Side-chain changes at the interface of a minibinder with a peptidase S74 domain-containing protein

The surface covered by the binder consists largely of loops, bordered by strands and helices, with exposed aromatic and aliphatic side chains set among polar and charged ones. It belongs to a peptidase S74 domain-containing protein from Pseudomonadota, of which the sequence below may be a single domain. All structures and outcomes here are computed, not measured, with each change judged by how a predictive model rates the interface.

Target sequence: MGWKAVRDHYRIGHIVQVVPEKGICIGSPYVHDIIVISLDRGEITRVWQDDGRGELGRYVREMREDPFKLAELVAAEDVFERSIPVFTYEGGLIIEKQCEELGWPNVTHDGAMQFDNSFSPDAGIVRIWAIDNARAGISWMTDHIAEEEAKLAEFRARLAQREADLRLLMEALPE

Starting minibinder, 63 residues: MDRRIEEIKEFLEYLGHEPDIEEIERLLVEYGYDPEKGKFIYLQPFSPQEVSSKVVSEILKNN

Folding the sequences together gives this model.
């Protein structure tokens, strides 16, 4: 698969990454899927705004000018000049990946975008970050659950009042 | 300003929309953004990219 080949051929200055459920995505680190290219057909499947302007417009224009070239690049096997081990985490798992260079923003050999607060050549630091994130998540979720339980209790009380109101009204009906 | 908010704002401007920062922040609260601290407290099961795309889509849908 050729996410790097696509990036290099079109001289893309934006982030090029692979999102398994979408394909090759071109955008910014967080607004990532402005242009999406399918992995199976090597075809543009999404362009959020296709007015031909700027660098994003240039990429789309060049890709559409030669759709066979785009498909060829997507199907290519990327060649990486360097293989630097780095670590990230996914929940409770520490995962080793390879990259061509260190720093952020970074896209590892597999095309996955890595964020500077969750990847490092130091697995020990990554483990600390994973633990800190899990602790923060437990705290946030605990508070959120408590808030939702309070709302539910309020609605149950309101329902009970409405049921009581109806009973009073029905008891007051003439025979 | 959180970089996600900046990127959403910049992309909405690129699309010709007038960004409303309060609307962006309000939508991000669902995903763990704390407007009082001006940062995300916890990343939900959605990836950072998915959160940003969802917020952009919701804003465009409502405008």
């Amino acid at each position: 698969m050729g996410w790097k080949a696509v990036r290099d051929h079109y001289r893309i200055g934006h982030i090029v990454q692979v999102v398994p459920e979408k394909g090759i995505c071109i955008g910014s680190p967080y607004v990532h899927d402005i242009i999406v290219i399918s992995l199976d057909r090597g075809e543009i499947t999404r362009v959020w705004q296709d007015d031909g302007r700027g660098e994003l417009g240039r990429y789309v224009r060049e890709m559409r000018e030669d759709p066979f070239k785009l498909a060829e690049l997507v199907a290519a096997e990327d060649v990486f000049e360097r293989s630097i081990p780095v670590f990230t985490y996914e929940g409770g798992l520490i995962i080793e990946k390879q990259c061509e260079e260190l720093g952020w923003p970074n896209v590892t050999h597999d095309g996955a975008m890595q964020f500077d607060n969750s990847f490092s050549p130091d697995a020990g630091i990554v483990r600390i970050w994973a633990i800190d994130n899990a602790r923060a998540g437990i705290s946030w979720m605990t508070d959120h659950i408590a808030e939702e339980e309070a709302k539910l209790a309020e609605f149950r009380a309101r329902l009970a009042q409405r049921e009581a109101d109806l009973r009073l009204l029905m008891e007051a009906l003439p025979e | 300003m959180d970089r996600r908010i900046e990127e959403i704002k910049e992309f909405l401007e690129y699309l010709g929309h007038e960004p409303d920062i309060e609307e962006i922040e309000r939508l991000l609260v669902e995903y763990g953004y704390d407007p009082e601290k001006g940062k995300f407290i916890y990343l939900q099961p959605f990836s950072p990219q998915e959160v940003s795309s969802k917020v952009v889509s919701e804003i465009l849908k409502n405008n």

The starting design meets this surface mainly through its first and third helices. Binder residues R3, R4, E7, P48 and S52 surround target Y30, while binder F11 and V56 rest on target W48. From a binder loop, Y42 reaches target G137 and W140. Each variant is made from, and compared with, the best design so far, called the incumbent. Changed positions always belong to the binder.

1. Changing L to P at position 43 has a positive predicted effect. In this loop the leucine makes no consistent contact, whereas the proline lies against target N133. Proline restricts the backbone and may therefore hold the loop in a shape suited to the target. The variant becomes the incumbent.

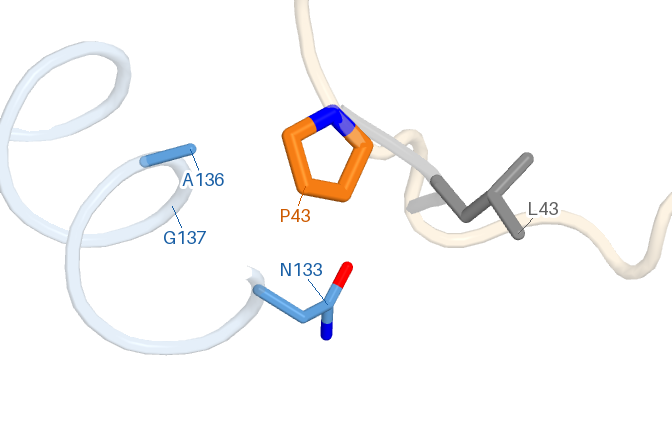
L to P at position 43, with the old side chain gray, the new one orange, and target N133, A136 and G137 blue. The close-ups each come from a single predicted structure, whose polar contacts are dashed; only those that persist from model to model count as bonds in the text.

2. With R to K at position 4, predicted affinity falls sharply. The arginine, in the first helix, leans on target Y30, but the lysine variant cannot be placed on the target with confidence. Since both residues are cationic, positive charge alone seems insufficient here. R4 stays.

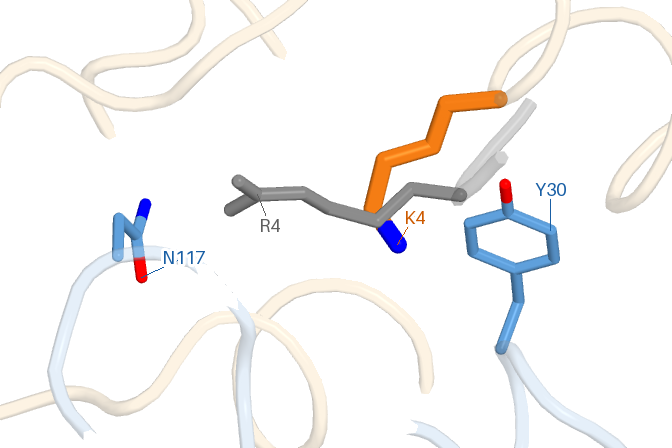
R to K at position 4, beside target Y30 and N117.

3. The variant with S to A at position 52 comes out ahead in the prediction. Either residue meets target Y30 from the third helix, but alanine favors helices and avoids placing a hydroxyl against the ring, which may explain the gain. Backbone hydrogen bonds also appear between binder Y14 and target R53, and between binder Q49 and target H32. A52 is carried forward.

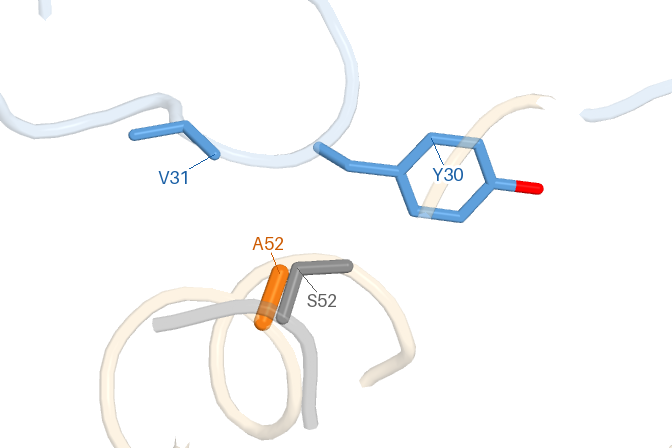
S to A at position 52, with target Y30 and V31.

4. E to Q at position 50 is computed to be strongly unfavorable. The glutamate, in the third helix, forms a salt bridge with target K22, and with glutamine no reliable binding arrangement emerges. The amide keeps the shape but removes the charge, suggesting that the ionic pairing matters. The incumbent stands.

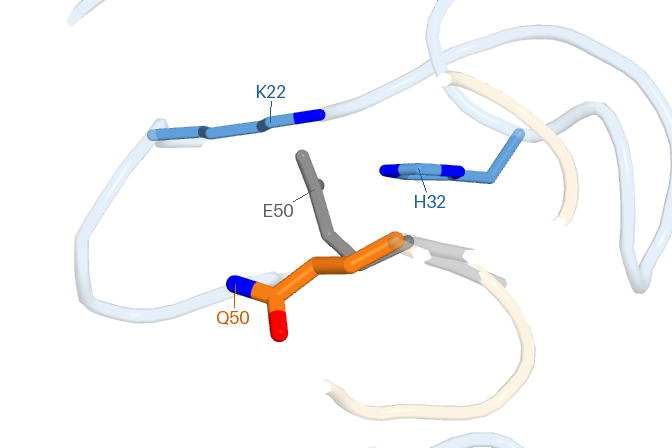
E to Q at position 50, overlaid on the earlier design's pose near target K22 and H32.

5. For F to M at position 11, the predicted effect is large and negative. From the first helix, phenylalanine spans a hydrophobic patch of target V31, I34 and W48, while methionine misses the tryptophan. Binder V56 picks up target V31, but binder Y14 loses its bond to target R53. A flexible chain probably covers this patch less well than a broad ring, and F11 is retained.

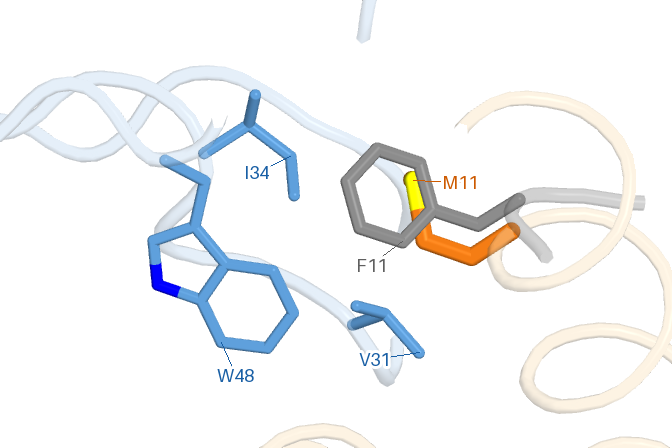
F to M at position 11, with target V31, I34 and W48.

6. L to G at position 60 lowers predicted affinity. The leucine, late in the third helix, rests on target W48, and glycine has no side chain to take its place. Glycine may also loosen the helix. New contacts from binder L15, I41 and V56 to target W48, W140 and V31, respectively, apparently do not compensate, and the change is dropped.

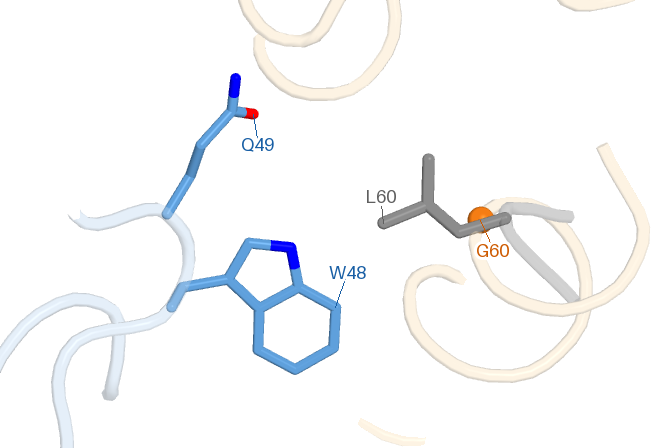
L to G at position 60, near target W48 and Q49.

7. With E to A at position 7, the design comes out behind in the prediction. This first-helix glutamate lies along target S28, P29 and Y30, hydrogen bonding to S28 and to the backbone of target Y30 and V31. Alanine keeps only the packing against target Y30, and the bond from binder Y14 to target R53 also disappears. Losing the polar hold on the target loop is the likely cost. E7 remains.

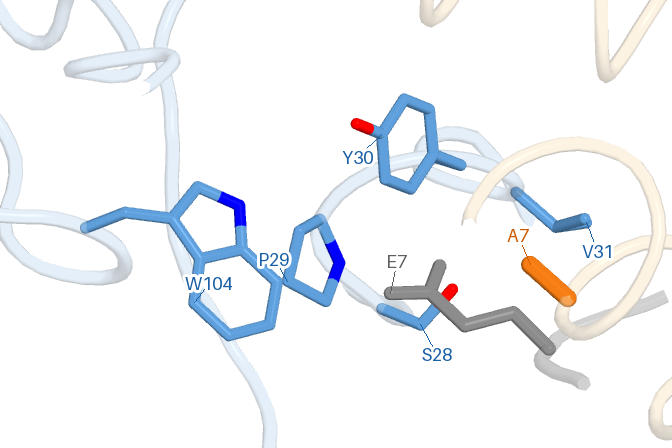
E to A at position 7, with target S28 to V31 and W104.

8. Combining E to A at position 7 with S to E at position 57 makes predicted affinity fall steeply. Alanine again touches only target Y30. In the third helix, the serine scarcely reaches target R46 and W48, whereas the new glutamate forms a salt bridge with the former and lies against the latter. Binder Q49 also gains target M113. Comparison with variant 7 suggests that E57 adds a penalty, at least alongside A7, which these contacts do not explain. Neither change is kept.

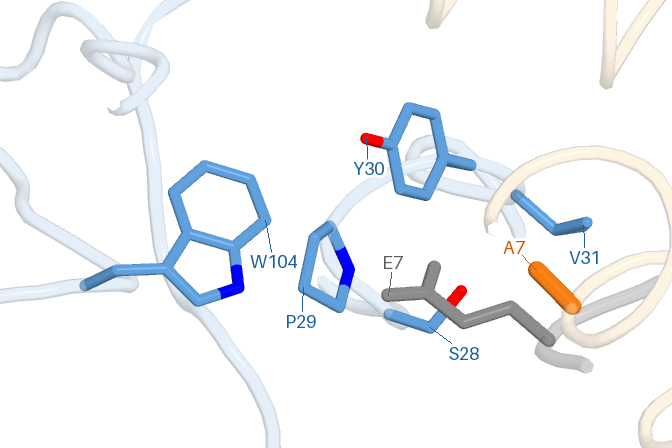
E to A at position 7 in variant 8, with target S28 to V31 and W104.

9. Together, R to M at position 4 and I to H at position 41 are computed to be favorable. Methionine takes over the arginine's contact with target Y30, while histidine, like the loop isoleucine before it, only grazes target A136. Binder P48 loses contact with target F115. Methionine generally sits well against aromatic rings, but the gain cannot be assigned to either change alone. Both enter the incumbent.

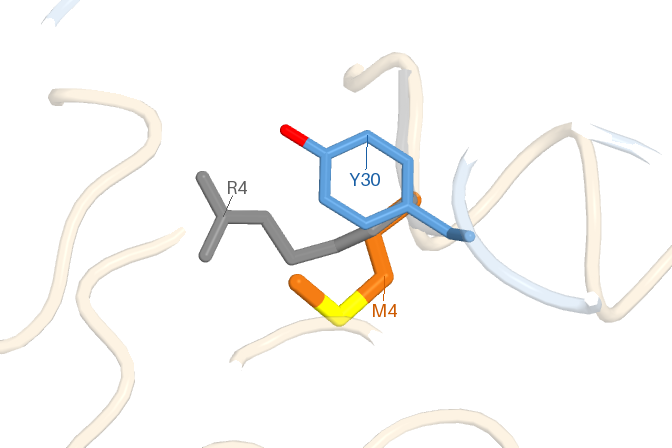
R to M at position 4, beside target Y30.

10. E to I at position 7 with V to T at position 56 has a strongly negative predicted effect. The variant has no dependable placement on the target. Isoleucine cannot reproduce the glutamate's hydrogen bonds to the target loop, and threonine puts a hydroxyl where the third-helix valine meets target V31 and W48. Either change could be responsible, and both are discarded.

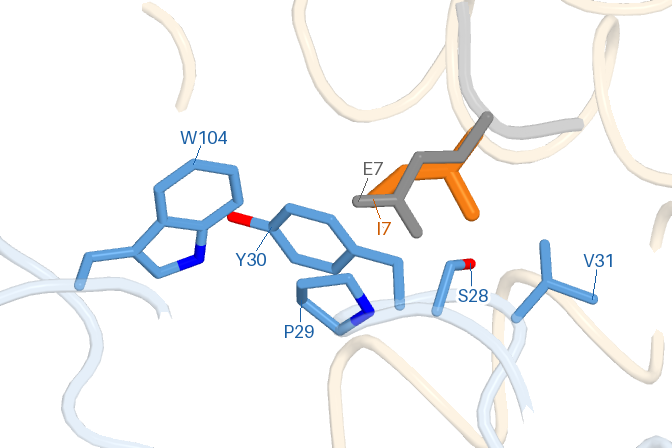
E to I at position 7, overlaid on the earlier design's pose with target S28 to V31 and W104.

11. Predicted affinity rises with F to K at position 46 and E to I at position 58. Neither site, in the loop and third helix respectively, makes a lasting target contact before or after. Binder Y42, however, shifts from target W140 to target D132, N133 and A136, while binder Y14 loses a hydrogen bond to the backbone of target R53. The benefit is presumably indirect, perhaps through loop shape, and the two contributions cannot be separated. Both changes are carried forward.

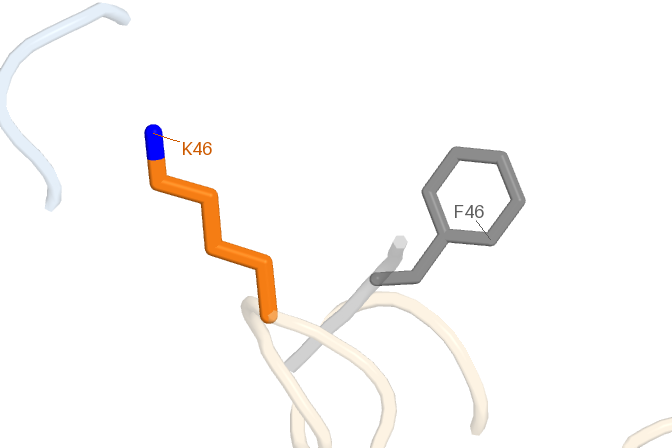
F to K at position 46, with the old binder overlaid on the new pose and no target residue near enough to draw.

12. E to V at position 50 is computed to be unfavorable. The glutamate lies against target K22 and H32, forming a salt bridge with the lysine and a hydrogen bond with the histidine. Valine only brushes these residues and target V19. Removing a like charge near target D33 apparently does not repay the loss. As in variant 4, the carboxylate seems to be preferred, and it stays.

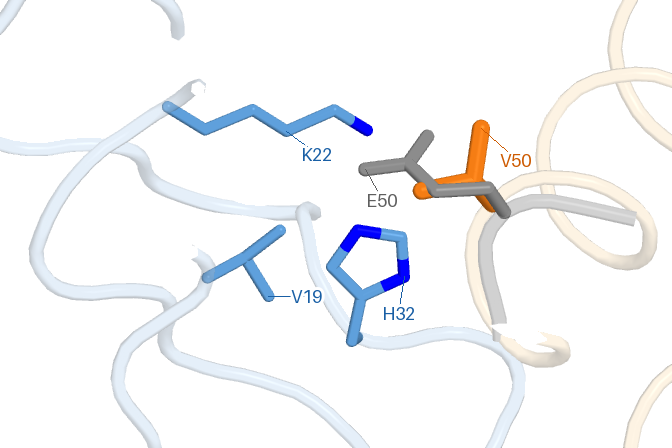
E to V at position 50, with target V19, K22 and H32.

13. The variant pairing E to A at position 7 with P to L at position 43 comes out far behind in the prediction. Alanine again forfeits the hydrogen bonds to the target loop. The restored leucine trades the proline's packing on target A136 and G137 for a backbone hydrogen bond to target N133, which binder Q44 ceases to bond. Binder Y42 returns to target W140. Variants 1 and 7 suggest that both changes contribute, and neither is adopted.

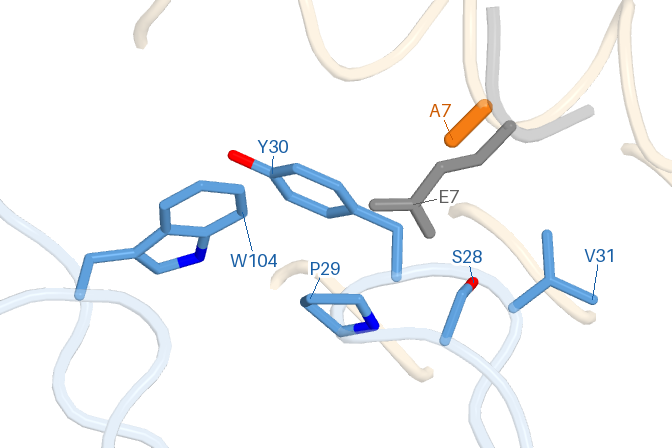
E to A at position 7 in variant 13, with target S28 to V31 and W104.

14. M to F at position 4 causes a large fall in predicted affinity. Both residues touch target Y30, so that contact does not explain the result. Elsewhere, binder Y42, P43 and Q44 lose target D132, A136 and N133, respectively. Binder P43 gains target W140, and binder Y14 and Q49 gain bonds to the target backbone at R53 and P29. The rigid ring may alter how the whole binder sits. M4 is retained.

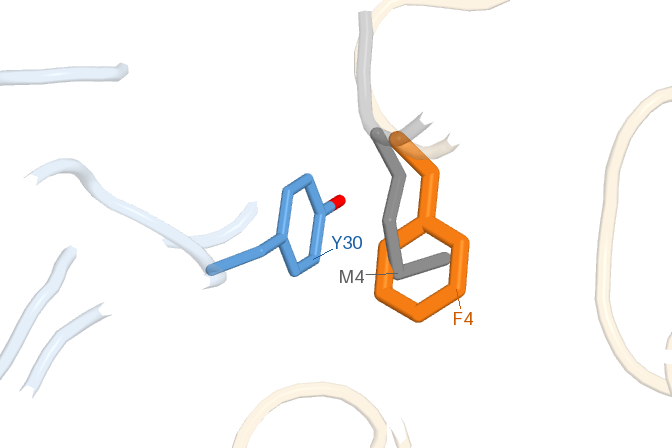
M to F at position 4, beside target Y30.

15. E to Q at position 7 leaves predicted affinity essentially unchanged. Glutamine keeps the hydrogen bonds to target S28 and the backbone of target Y30, although it gives up target P29 and V31. Set beside the alanine result, this suggests that hydrogen bonding matters more here than charge. The incumbent keeps E7.

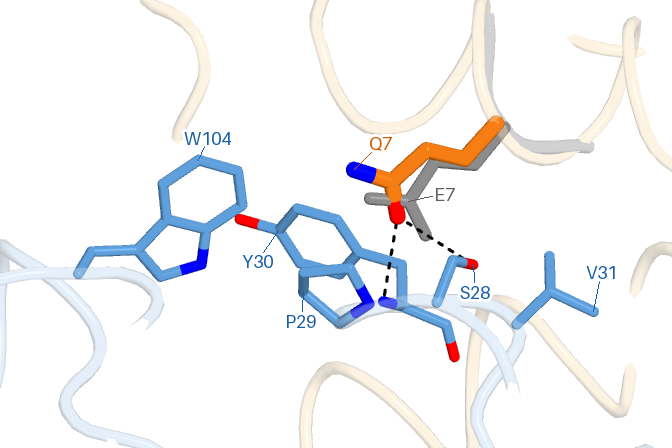
E to Q at position 7, with target S28 to V31 and W104.

16. For L to N at position 15 with Q to E at position 49, the predicted effect is strongly negative. In the first helix, asparagine hydrogen bonds to target Q49, against which the leucine packs. In the third, glutamate preserves the contacts with target Y30, H32 and F115 but loses the hydrogen bond to target Q17. Binder Y14 and S53 also lose their packing on target L56 and W48, respectively. A partly buried charge or reduced hydrophobic packing could account for the fall, and both changes are dropped.

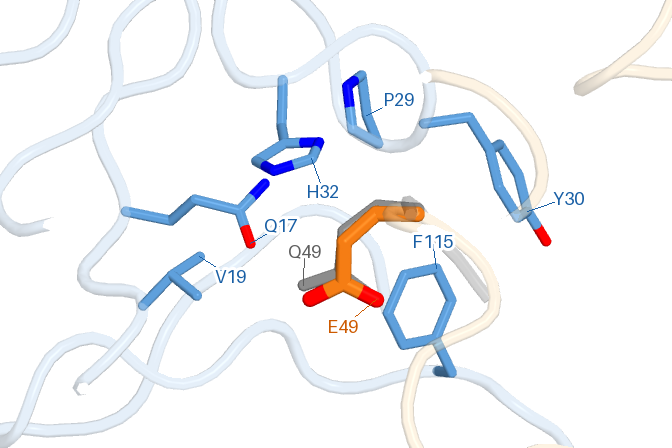
Q to E at binder position 49, with target Q17, Y30, H32 and F115 among the residues drawn.

17. F to E at position 11 is computed to be highly unfavorable. The variant yields no trustworthy model of the complex. A carboxylate is probably ill suited to target V31, I34 and W48, which the phenylalanine covers, in keeping with the preference for a ring inferred from variant 5. The incumbent is unchanged.

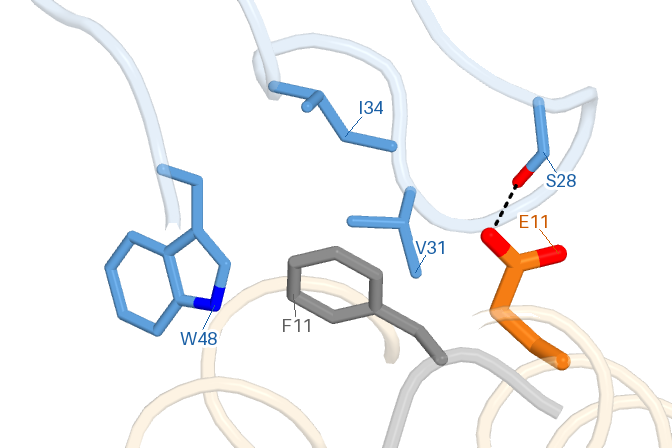
F to E at position 11, with target S28, V31, I34 and W48.

The best design overall is variant 11, which carries M4, H41, P43, K46, A52 and I58. It comes out far ahead of the starting design in the prediction, and its interface is modelled with confidence.

Final sequence: MDRMIEEIKEFLEYLGHEPDIEEIERLLVEYGYDPEKGKFHYPQPKSPQEVASKVVSIILKNN

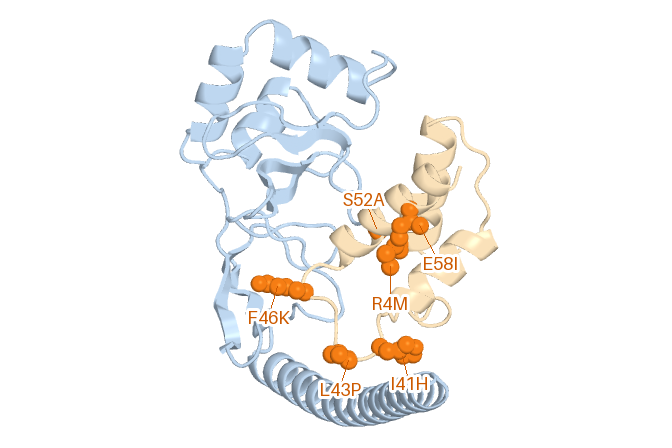
The final complex, with the target pale blue, the binder pale orange and the side chains that differ from the start as orange spheres.

Against this target, the predictions favor nonpolar packing around target Y30 and W48, supported by specific polar contacts. Target Y30 is best served by alanine at binder position 52 and accommodates methionine or arginine at 4. The patch around target W48 favors an aromatic ring at binder position 11 and a hydrophobic side chain at 60, with binder V56 alongside. Position 7 calls for glutamate or glutamine to hydrogen bond to the target loop, position 50 for a carboxylate facing target K22, and position 43 for proline. Support for binder L15, H41, K46, Q49, V56 and I58 comes only from paired changes.

The predictions disfavor lysine or phenylalanine at position 4, loss of hydrogen bonding at 7, loss of the ring at 11, a neutral side chain at 50 and glycine at 60. They also favor keeping the hydrogen bonds at position 7 over exchanging them for a new salt bridge at 57.